# Minibinder substitutions against the Uxu operon transcriptional regulator

The target is the Uxu operon transcriptional regulator from Pseudomonadota.

Target sequence: MAARLRDLISSGSLPPGSRLPAERELAEQLNVHRRTIRKALSALAHEGAVTRHVGRGTFVGSTSVGPEIGVLPNSIAPMELMDARLGIEPVIAAEAALRAKQPDLRRMRLCLRHSDEARTYERFEEWDAALHRSIAEATQNVVFVMIMDMFGKVRASEEWDRLKRRSLTPERRALYRRQHLMAVDAIEARDAKQASVAMREHLKSVRDVMIDAAAV

Starting binder: SAAERLEEMEARILGMMLMFFKMSRRAGRPALAKRFARLFQSFADGDYDRAARILEDIKRRNAASEHEFERELLPRLDDLQEAMREFRRAQ

Computed backbone of the complex, before any changes:
């Protein structure tokens, strides 16, 4: 049962990290008592199909990263996240270049396409996070995927959302698209060094923008 | 206990139906989403015979559908149907 619900998530129909409507909205849409929706959501959370944040909503995806990592501090600073990403994701990109298989490459291109076509910040951020996760999947190393799932949960924070939303101009979005393409092209070309460099340069750009946004 | 077991089975079934509702909405299939909403409501109200008939209708329509999402959902609808049958037998 739980594995099949996770299969539905992995099919791309519901991007990991996407948000479900509030309990009241679901109760109205389904014409049932909120208690019934709460029961359904609790079962989904118990099986790892969704993650519930008190006061923030319910999000698609599992907290099945080993120990209960789903209990992360709500106050993780964006700069702490960026420091970790800069230390780890370039290595993940290099490993992906060495190990990616054809389905992995197709998944990366799919994420790129959806993020490029996104018409809202929320949709862009969902597919942007999915792209970085897909690069970790391409390493064939489940530990890297678990690390990216943890980064994904931190990226769902209110502080991250506020700062990135303020800084994501059309020009920045265009820059990030070019940088993502450079990283994925390097991975497809099996150029581990260039994949690492491209990812690092991308994350430096993101960090710089987050620093500027925090100063305002 | 047997009562706690039944409550857990019911909650899991409702969870599956909620996910199918949301997936149908996101796939751009509002007619299918409405059918899952009626299925959810009927099951939540304890009208298990009606819920079973609604699920059979959904399965029949999806089997005839040209939409890939709807056809791909069929194995999961079989799982939901079996879970509902197990729940009914446990009562």
């Amino acid at each position: 049962m739980a594995a099949r619900l996770r299969d539905l998530i992995s099919s791309g129909s519901l991007p990991p990290g996407s948000r479900l409507p509030a309990e009241r909205e679901l109760a109205e849409q389904l014409n049932v008592h909120r208690r019934t929706i709460r029961k359904a959501l609790s079962a989904l959370a118990h099986e790892g199909a969704v993650t519930r944040h008190v006061g923030r909503g319910t999000f698609v995806g599992s907290t099945s990263v080993g120990p209960e990592i789903g209990v992360l501090p709500n106050s993780i600073a964006p700069m702490e996240l960026m420091d970790a990403r800069l230390g780890i994701e370039p290595v993940i990109a290099a490993e992906a270049a060495l190990r990616a298989k054809q389905p992995d490459l197709r998944r990366m291109r799919l994420c790129l396409r959806h993020s490029d076509e996104a018409r809202t910040y929320e949709r862009f951020e969902e597919w942007d996070a999915a792209l970085h996760r897909s690069i970790a999947e391409a390493t064939q190393n489940v530990v890297f995927v678990m690390i990216m799932d943890m980064f994904g949960k931190v990226r769902a924070s209110e502080e991250w959302d506020r700062l990135k939303r303020r800084s994501l101009t059309p020009e920045r979005r265009a820059l990030y698209r070019r940088q993502h393409l450079m990283a994925v092209d390097a991975i497809e070309a099996r150029d581990a060094k260039q994949a690492s460099v491209a990812m690092r340069e991308h994350l430096k750009s993101v960090r710089d923008v987050m620093i500027d946004a925090a100063a305002v | 206990s047997a009562a706690e077991r039944l409550e857990e089975m019911e909650a899991r079934i409702l969870g599956m139906m909620l996910m199918f509702f949301k997936m149908s909405r996101r796939a751009g299939r509002p007619a299918l989403a409405k059918r899952f909403a009626r299925l959810f409501q009927s099951f939540a109200d304890g009208d298990y015979d009606r819920a079973a008939r609604i699920l059979e209708d959904i399965k029949r329509r999806n089997a005839a559908s040209e939409h890939e999402f709807e056809r791909e959902l069929l194995p999961r609808l079989d799982d939901l149907q079996e879970a509902m049958r197990e729940f009914r037998r446990a009562q």

All structures and effects on binding described here are computed, not measured.

## The surface around target L14 and L30

Swapping in A37Q and L73W is predicted to make the starting design a stronger binder. The start has no reliably modelled binding position, whereas this variant does. Q37, on binder helix 2, lies against target L30 and hydrogen-bonds to its backbone, while W73, on helix 4, only grazes target S11, G12 and S13. The share of each substitution is unknown, and the pair becomes the current lead.

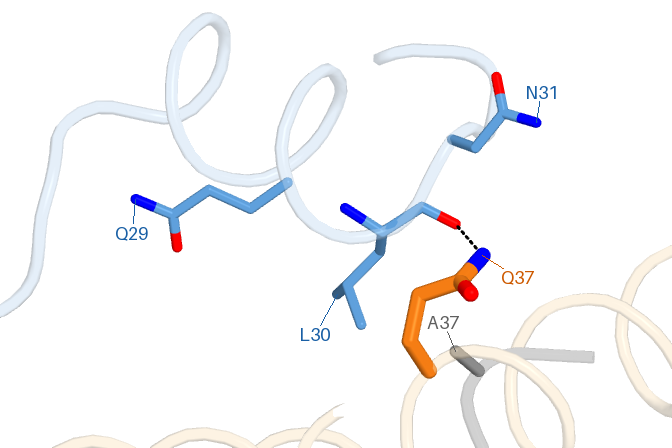
A37Q beside target Q29, L30 and N31, with the old side chain in gray, the new one in orange and target residues in blue. The close-ups each come from a single predicted structure, whose polar contacts are dashed; some don't hold up in repeat predictions, and the text doesn't count them.

In terms of predicted binding, K22L is a large improvement over the current lead. On binder helix 1, lysine rests against target P21, while leucine also reaches target L14 and L20. A nonpolar side chain probably suits this hydrophobic patch better than a charged one. Binder R26 loses a hydrogen bond to the target S13 backbone, but L22 is carried forward.

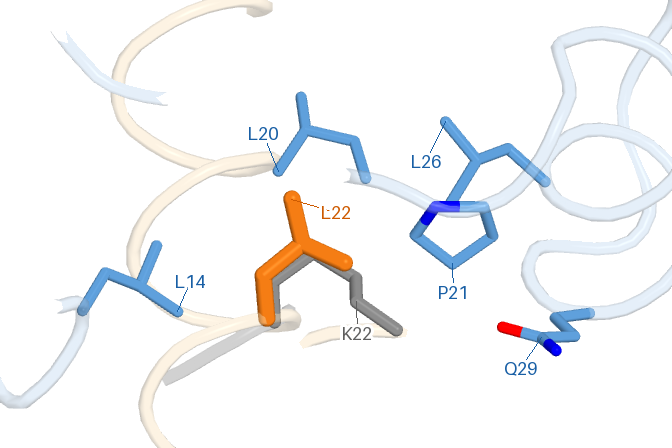
K22L with target L14, L20, P21, L26 and Q29.

With L18F and A27W in place, modelled binding is much weaker than for the current lead. Both sit on helix 1. Binder L18 fits against target L26, A40 and L41; phenylalanine gives up A40 and adds L20, L30 and L44. Position 27 goes from brushing target S13 to touching H114. Binder F21 and L22 each lose a contact, so the added bulk may displace its neighbors.

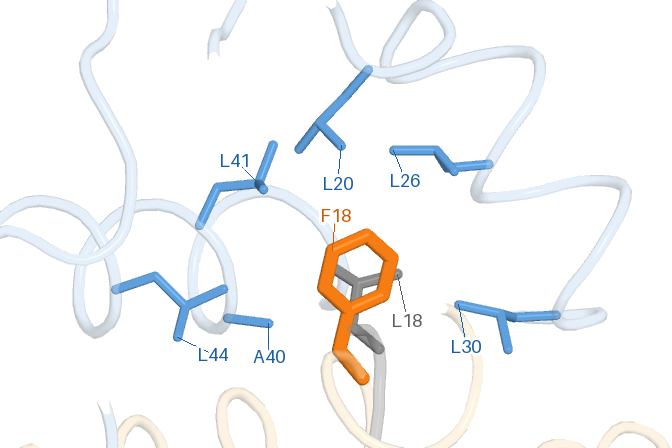
L18F among target L20, L26, L30, A40, L41 and L44.

Given F21R and R26E, the binder is expected to bind far less readily, and it can no longer be placed reliably on the target. In the current lead, binder F21 covers target Q29 and L30, and R26 lies on target L14 and P15 while forming a salt bridge with E126. Losing the aromatic surface, reversing the charge, or both could be responsible.

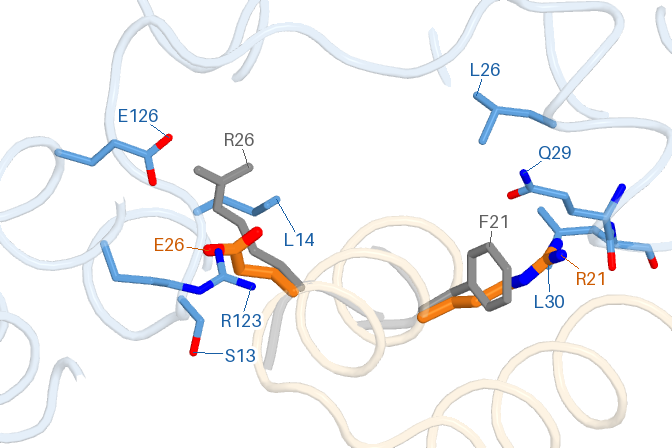
R26E and F21R laid onto the earlier design's pose, near target S13, L14, L26, Q29, L30, R123 and E126.

Introducing R26N and F40Q leaves a weaker predicted binder. N26 hydrogen-bonds to target R123 and the S13 backbone but gives up P15 and the E126 salt bridge. On helix 2, binder F40 spans target L30, V32, T36, I37 and A40, a largely nonpolar surface that glutamine only skims. The new hydrogen bonds apparently do not cover these losses.

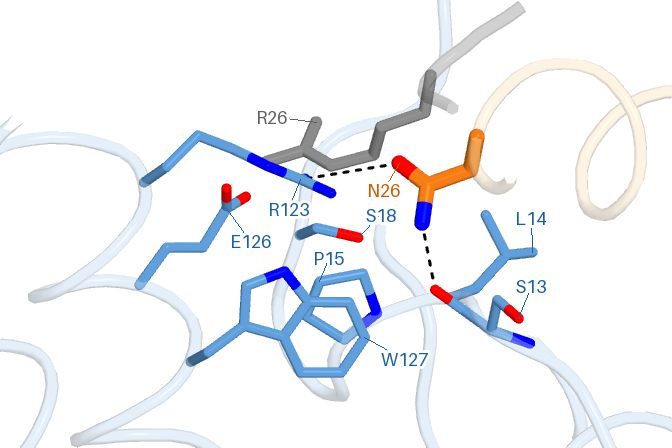
R26N with target S13, L14, P15, S18, R123, E126 and W127.

For computed binding, M19E with R26E is a step backward. Binder M19, on helix 1, nests among target L8, I9, L14 and L44, whereas glutamate makes only glancing contact with L44 and H114. E26 retains target L14 and P15 without the salt bridge, and the binder shifts position. A carboxylate is probably a poor match for the hydrophobic site at position 19.

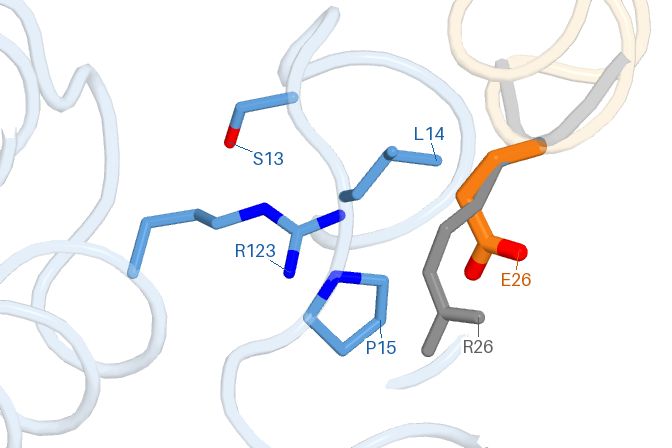
R26E near target S13, L14, P15 and R123, with the old binder laid onto the new pose.

## The target's N-terminal helix and the helix bearing T36 and L44

With F20I and A44R, predicted binding falls far below that of the current lead. On helix 1, isoleucine touches target L8 just as phenylalanine does. On helix 2, arginine presses on target T36, which alanine hardly reaches. Meanwhile binder Q37 loses its hydrogen bond and F40 loses target I37 and A40, suggesting that helix 2 seats less well.

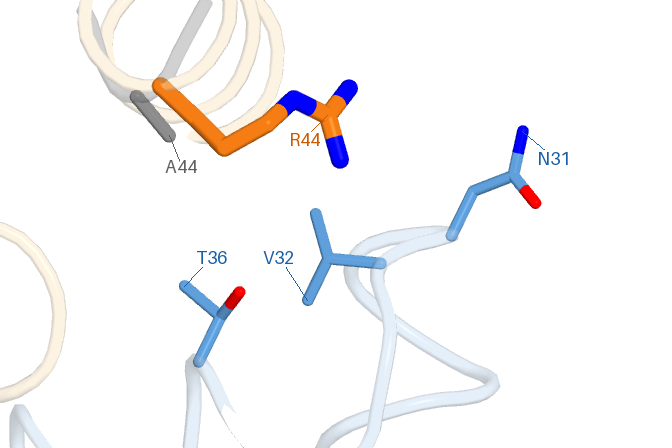
A44R beside target N31, V32 and T36.

Carrying G15M and R25Q, the binder is predicted to engage the target much less readily. Both positions are on helix 1, and Q25 preserves arginine's hydrogen bond to target Q29. Binder G15 only just meets target A40 and L44, while methionine contacts L5, A43, L44 and E47. Binder M16 and F40 lose target L5 and A40, respectively, so the new side chain may act as a wedge.

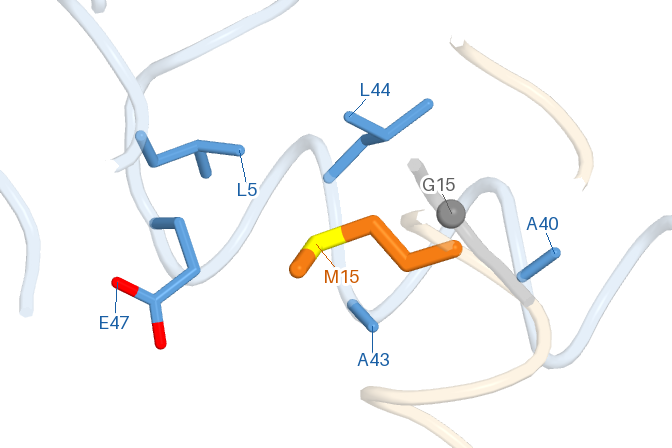
G15M with target L5, A40, A43, L44 and E47.

Swapping in R12G and R76P yields a stronger predicted binder. On helix 1, glycine forfeits arginine's contacts with target M1 and L5 and its salt bridge to E47. On helix 4, position 76 moves from target L8 and S11 to R4 and L5. Binder M16 now reaches target M1, and F20 trades target L8 for L5. Removing long side chains may let the target's N-terminal helix settle more comfortably, though neither substitution is tested alone. This variant becomes the current lead.

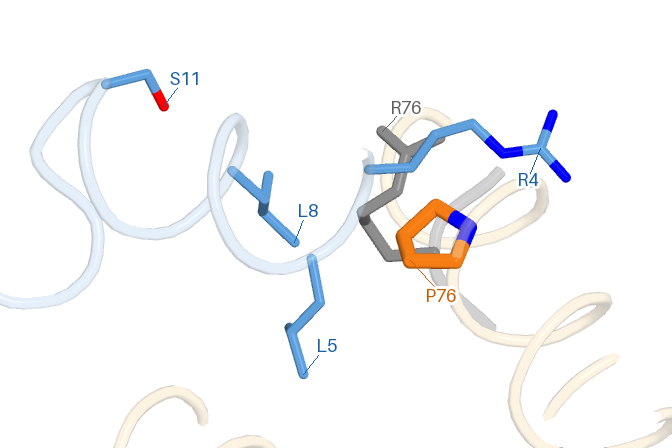
R76P with target R4, L5, L8 and S11.

In modelled binding, M23K with R26E is a large step backward. On helix 1, binder M23 lies against target L8, S13 and L14. Lysine keeps L8 and L14 and hydrogen-bonds to the L8 and I9 backbones, while position 26 exchanges target P15 for S13. Binder M19, F20 and P76 each lose a hydrophobic contact, and burying a charge among leucines may also be costly.

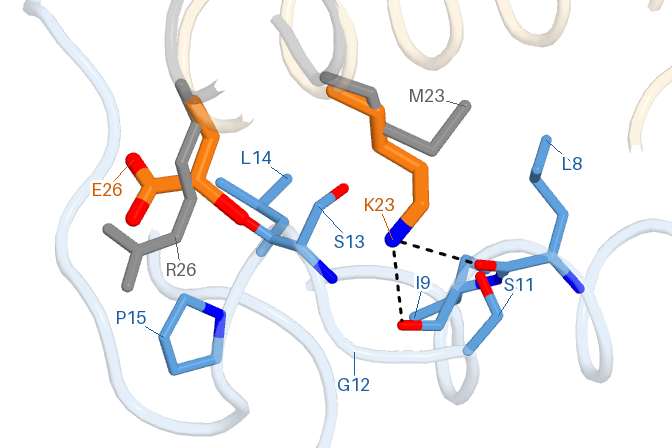
M23K and R26E with target L8, I9, S11, G12, S13, L14 and P15.

With P76D alone, binding is expected to be weaker than for the current lead. Proline rests on target R4 and L5, whereas aspartate touches L8 and forms no salt bridge with R4. Neighboring binder W73 and P75 also lose contacts. Proline's rigid, nonpolar ring may help hold this stretch against the target.

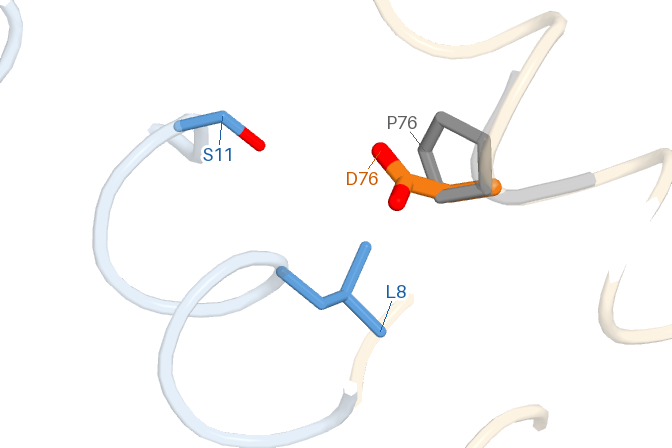
P76D near target L8 and S11, with the old binder laid onto the new pose.

## Binder helix 1 and its flanking contacts

Given L18Y and D79N, the binder is predicted to bind far less readily, with no dependable placement on the target. In the current lead, binder L18 contacts target L26 and L41, and D79, on helix 4, forms a salt bridge with target R4. Tyrosine brings bulk and a hydroxyl to a nonpolar site, and asparagine removes the charge; either could contribute.

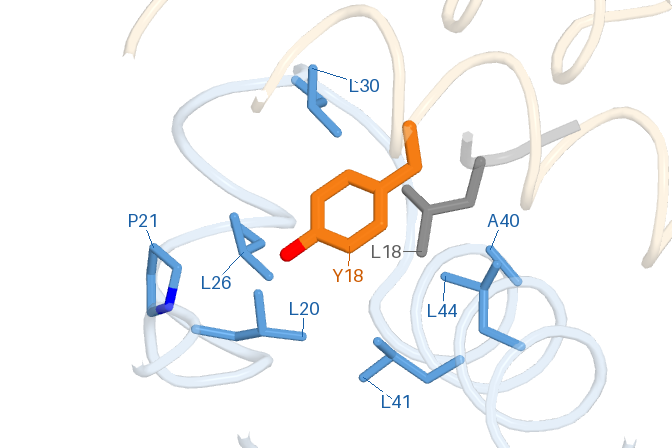
L18Y among target L20, P21, L26, L30, A40, L41 and L44.

Introducing G15E and M23F leaves a much weaker binder in the prediction. E15 reaches target L5, A43 and L44 but sits near the like-charged E47. F23 keeps methionine's partners and adds target I9, yet binder M19 and L22 both lose target L14, and F40 loses target A40. Crowding and charge repulsion are both plausible causes.

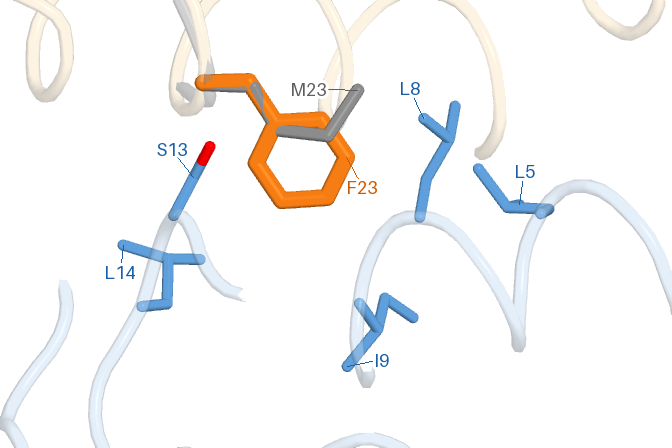
M23F with target L5, L8, I9, S13 and L14, with the old binder laid onto the new pose.

For predicted binding, R25K with F40Q is a large setback. Lysine maintains the hydrogen bond to target Q29, while Q40 again makes only slight contact in place of phenylalanine's broad coverage. Both variants containing F40Q fare worse, which points to the missing ring without isolating its effect.

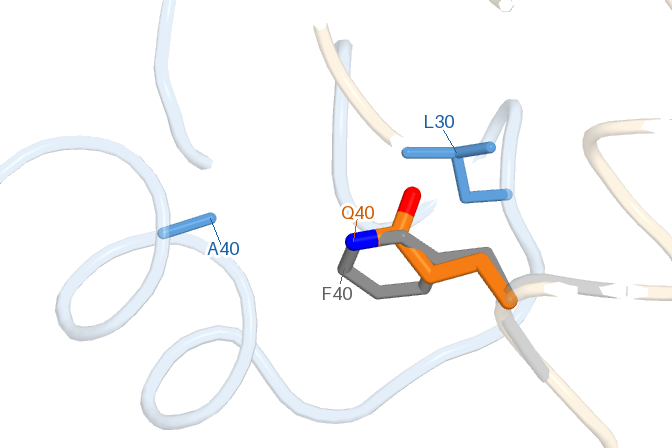
F40Q near target L30 and A40, with the old binder laid onto the new pose.

With A11L and G15R, computed binding is much weaker than for the current lead. On helix 1, L11 touches target K39 as alanine does. R15 gains target A43, L44 and a salt bridge with E47, but binder E10 loses its salt bridge to target K39, and binder L14 and F40 both lose target A40. The larger side chains may prop the helices apart.

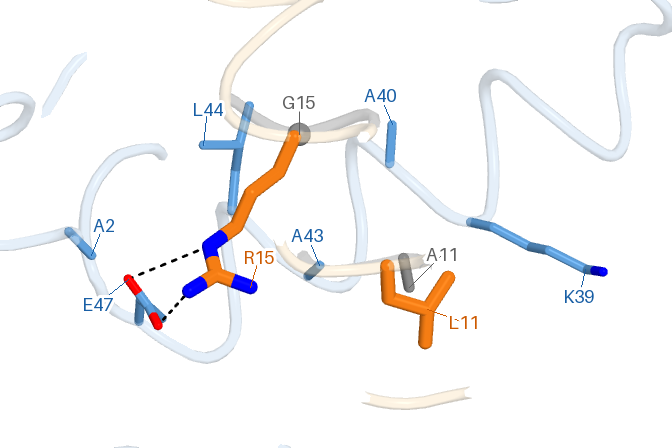
G15R and A11L with target A2, K39, A40, A43, L44 and E47.

Carrying L18Y and P76W, the binder is expected to bind much less readily, and its position on the target becomes uncertain. Large aromatics replace the leucine against target L26 and L41 and the proline against target R4 and L5. No new contacts can be read, but every variant with a ring at position 18 fares much worse, consistent with limited room there.

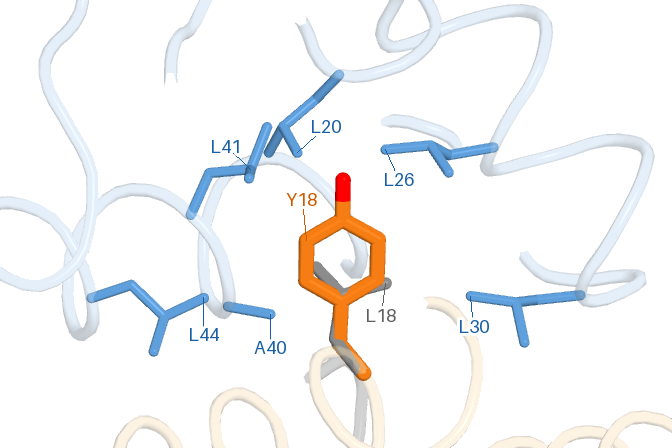
L18Y laid onto the earlier design's pose, among target L20, L26, L30, A40, L41 and L44.

Swapping in G15K alone gives a weaker predicted binder. Unlike glycine, lysine makes substantial contact with target M1, A40, A43 and L44, and it forms a salt bridge with E47. However, binder F40 loses target A40, as it does with methionine, glutamate or arginine at position 15. Since all fare worse regardless of charge, glycine probably allows a close approach that long side chains obstruct.

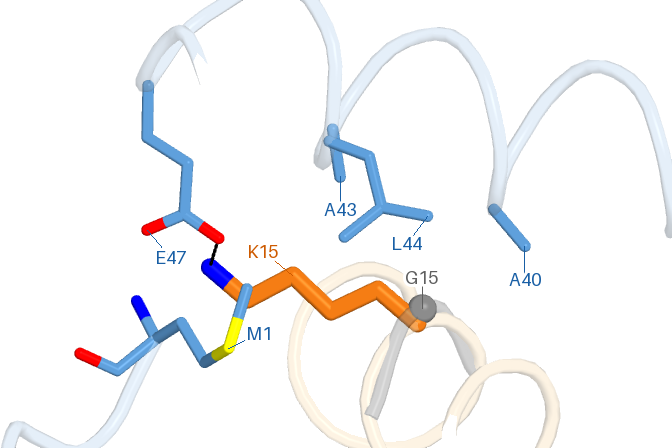
G15K with target M1, A40, A43, L44 and E47.

In terms of modelled binding, F20N is a large step backward. Phenylalanine lies on target L5, whereas the small, polar asparagine only brushes L8. Binder W73 loses target L8, and P75 and P76 no longer rest on target R4. The ring thus appears to support the helix 4 contacts as well as supplying its own.

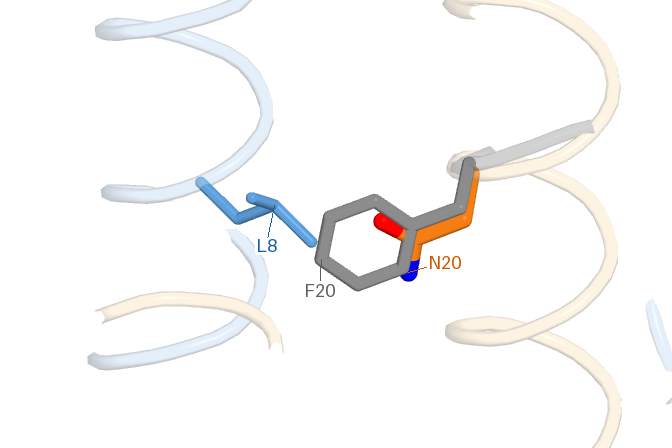
F20N near target L8, with the old binder laid onto the new pose.

## The complete interface

The best design carries R12G, K22L, A37Q, L73W and R76P. It is predicted to bind far better than the start, through a confidently modelled interface.

Final binder: SAAERLEEMEAGILGMMLMFFLMSRRAGRPALAKRFQRLFQSFADGDYDRAARILEDIKRRNAASEHEFEREWLPPLDDLQEAMREFRRAQ

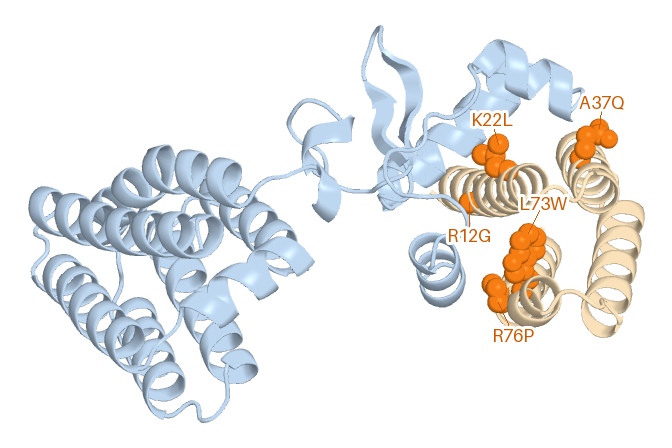
The whole final complex, with the target in pale blue, the binder in pale orange and side chains that differ from the start as orange spheres.

The predictions favor a hydrophobic face on binder helix 1. Single substitutions give the clearest guidance: leucine at 22 for target L14, L20 and P21, phenylalanine at 20 for target L5, and glycine at 15 facing target A40 and L44. Paired substitutions also suggest keeping the medium-sized nonpolar L18, M19 and M23, and the F21 ring over target L30.

On the flanks, the predictions favor binder F40 across target L30, V32, T36, I37 and A40, and P76 against target R4 and L5, with W73 nearby on target L8. Polar contacts line the rim: binder E10 and D79 pair with target K39 and R4, R25 hydrogen-bonds to target Q29, and Q37 and Q41 bond to the target L30 and N31 backbones. Their individual value is untested, as is that of binder R26, although every variant replacing R26 fares worse.

The changes to avoid, according to these predictions, are long side chains at binder position 15, aromatics at 18, charges at 19, 21, 22 or 23, and polar replacements at 20, 40 or 76. An added salt bridge or hydrogen bond does not appear to compensate for disturbing the close nonpolar fit.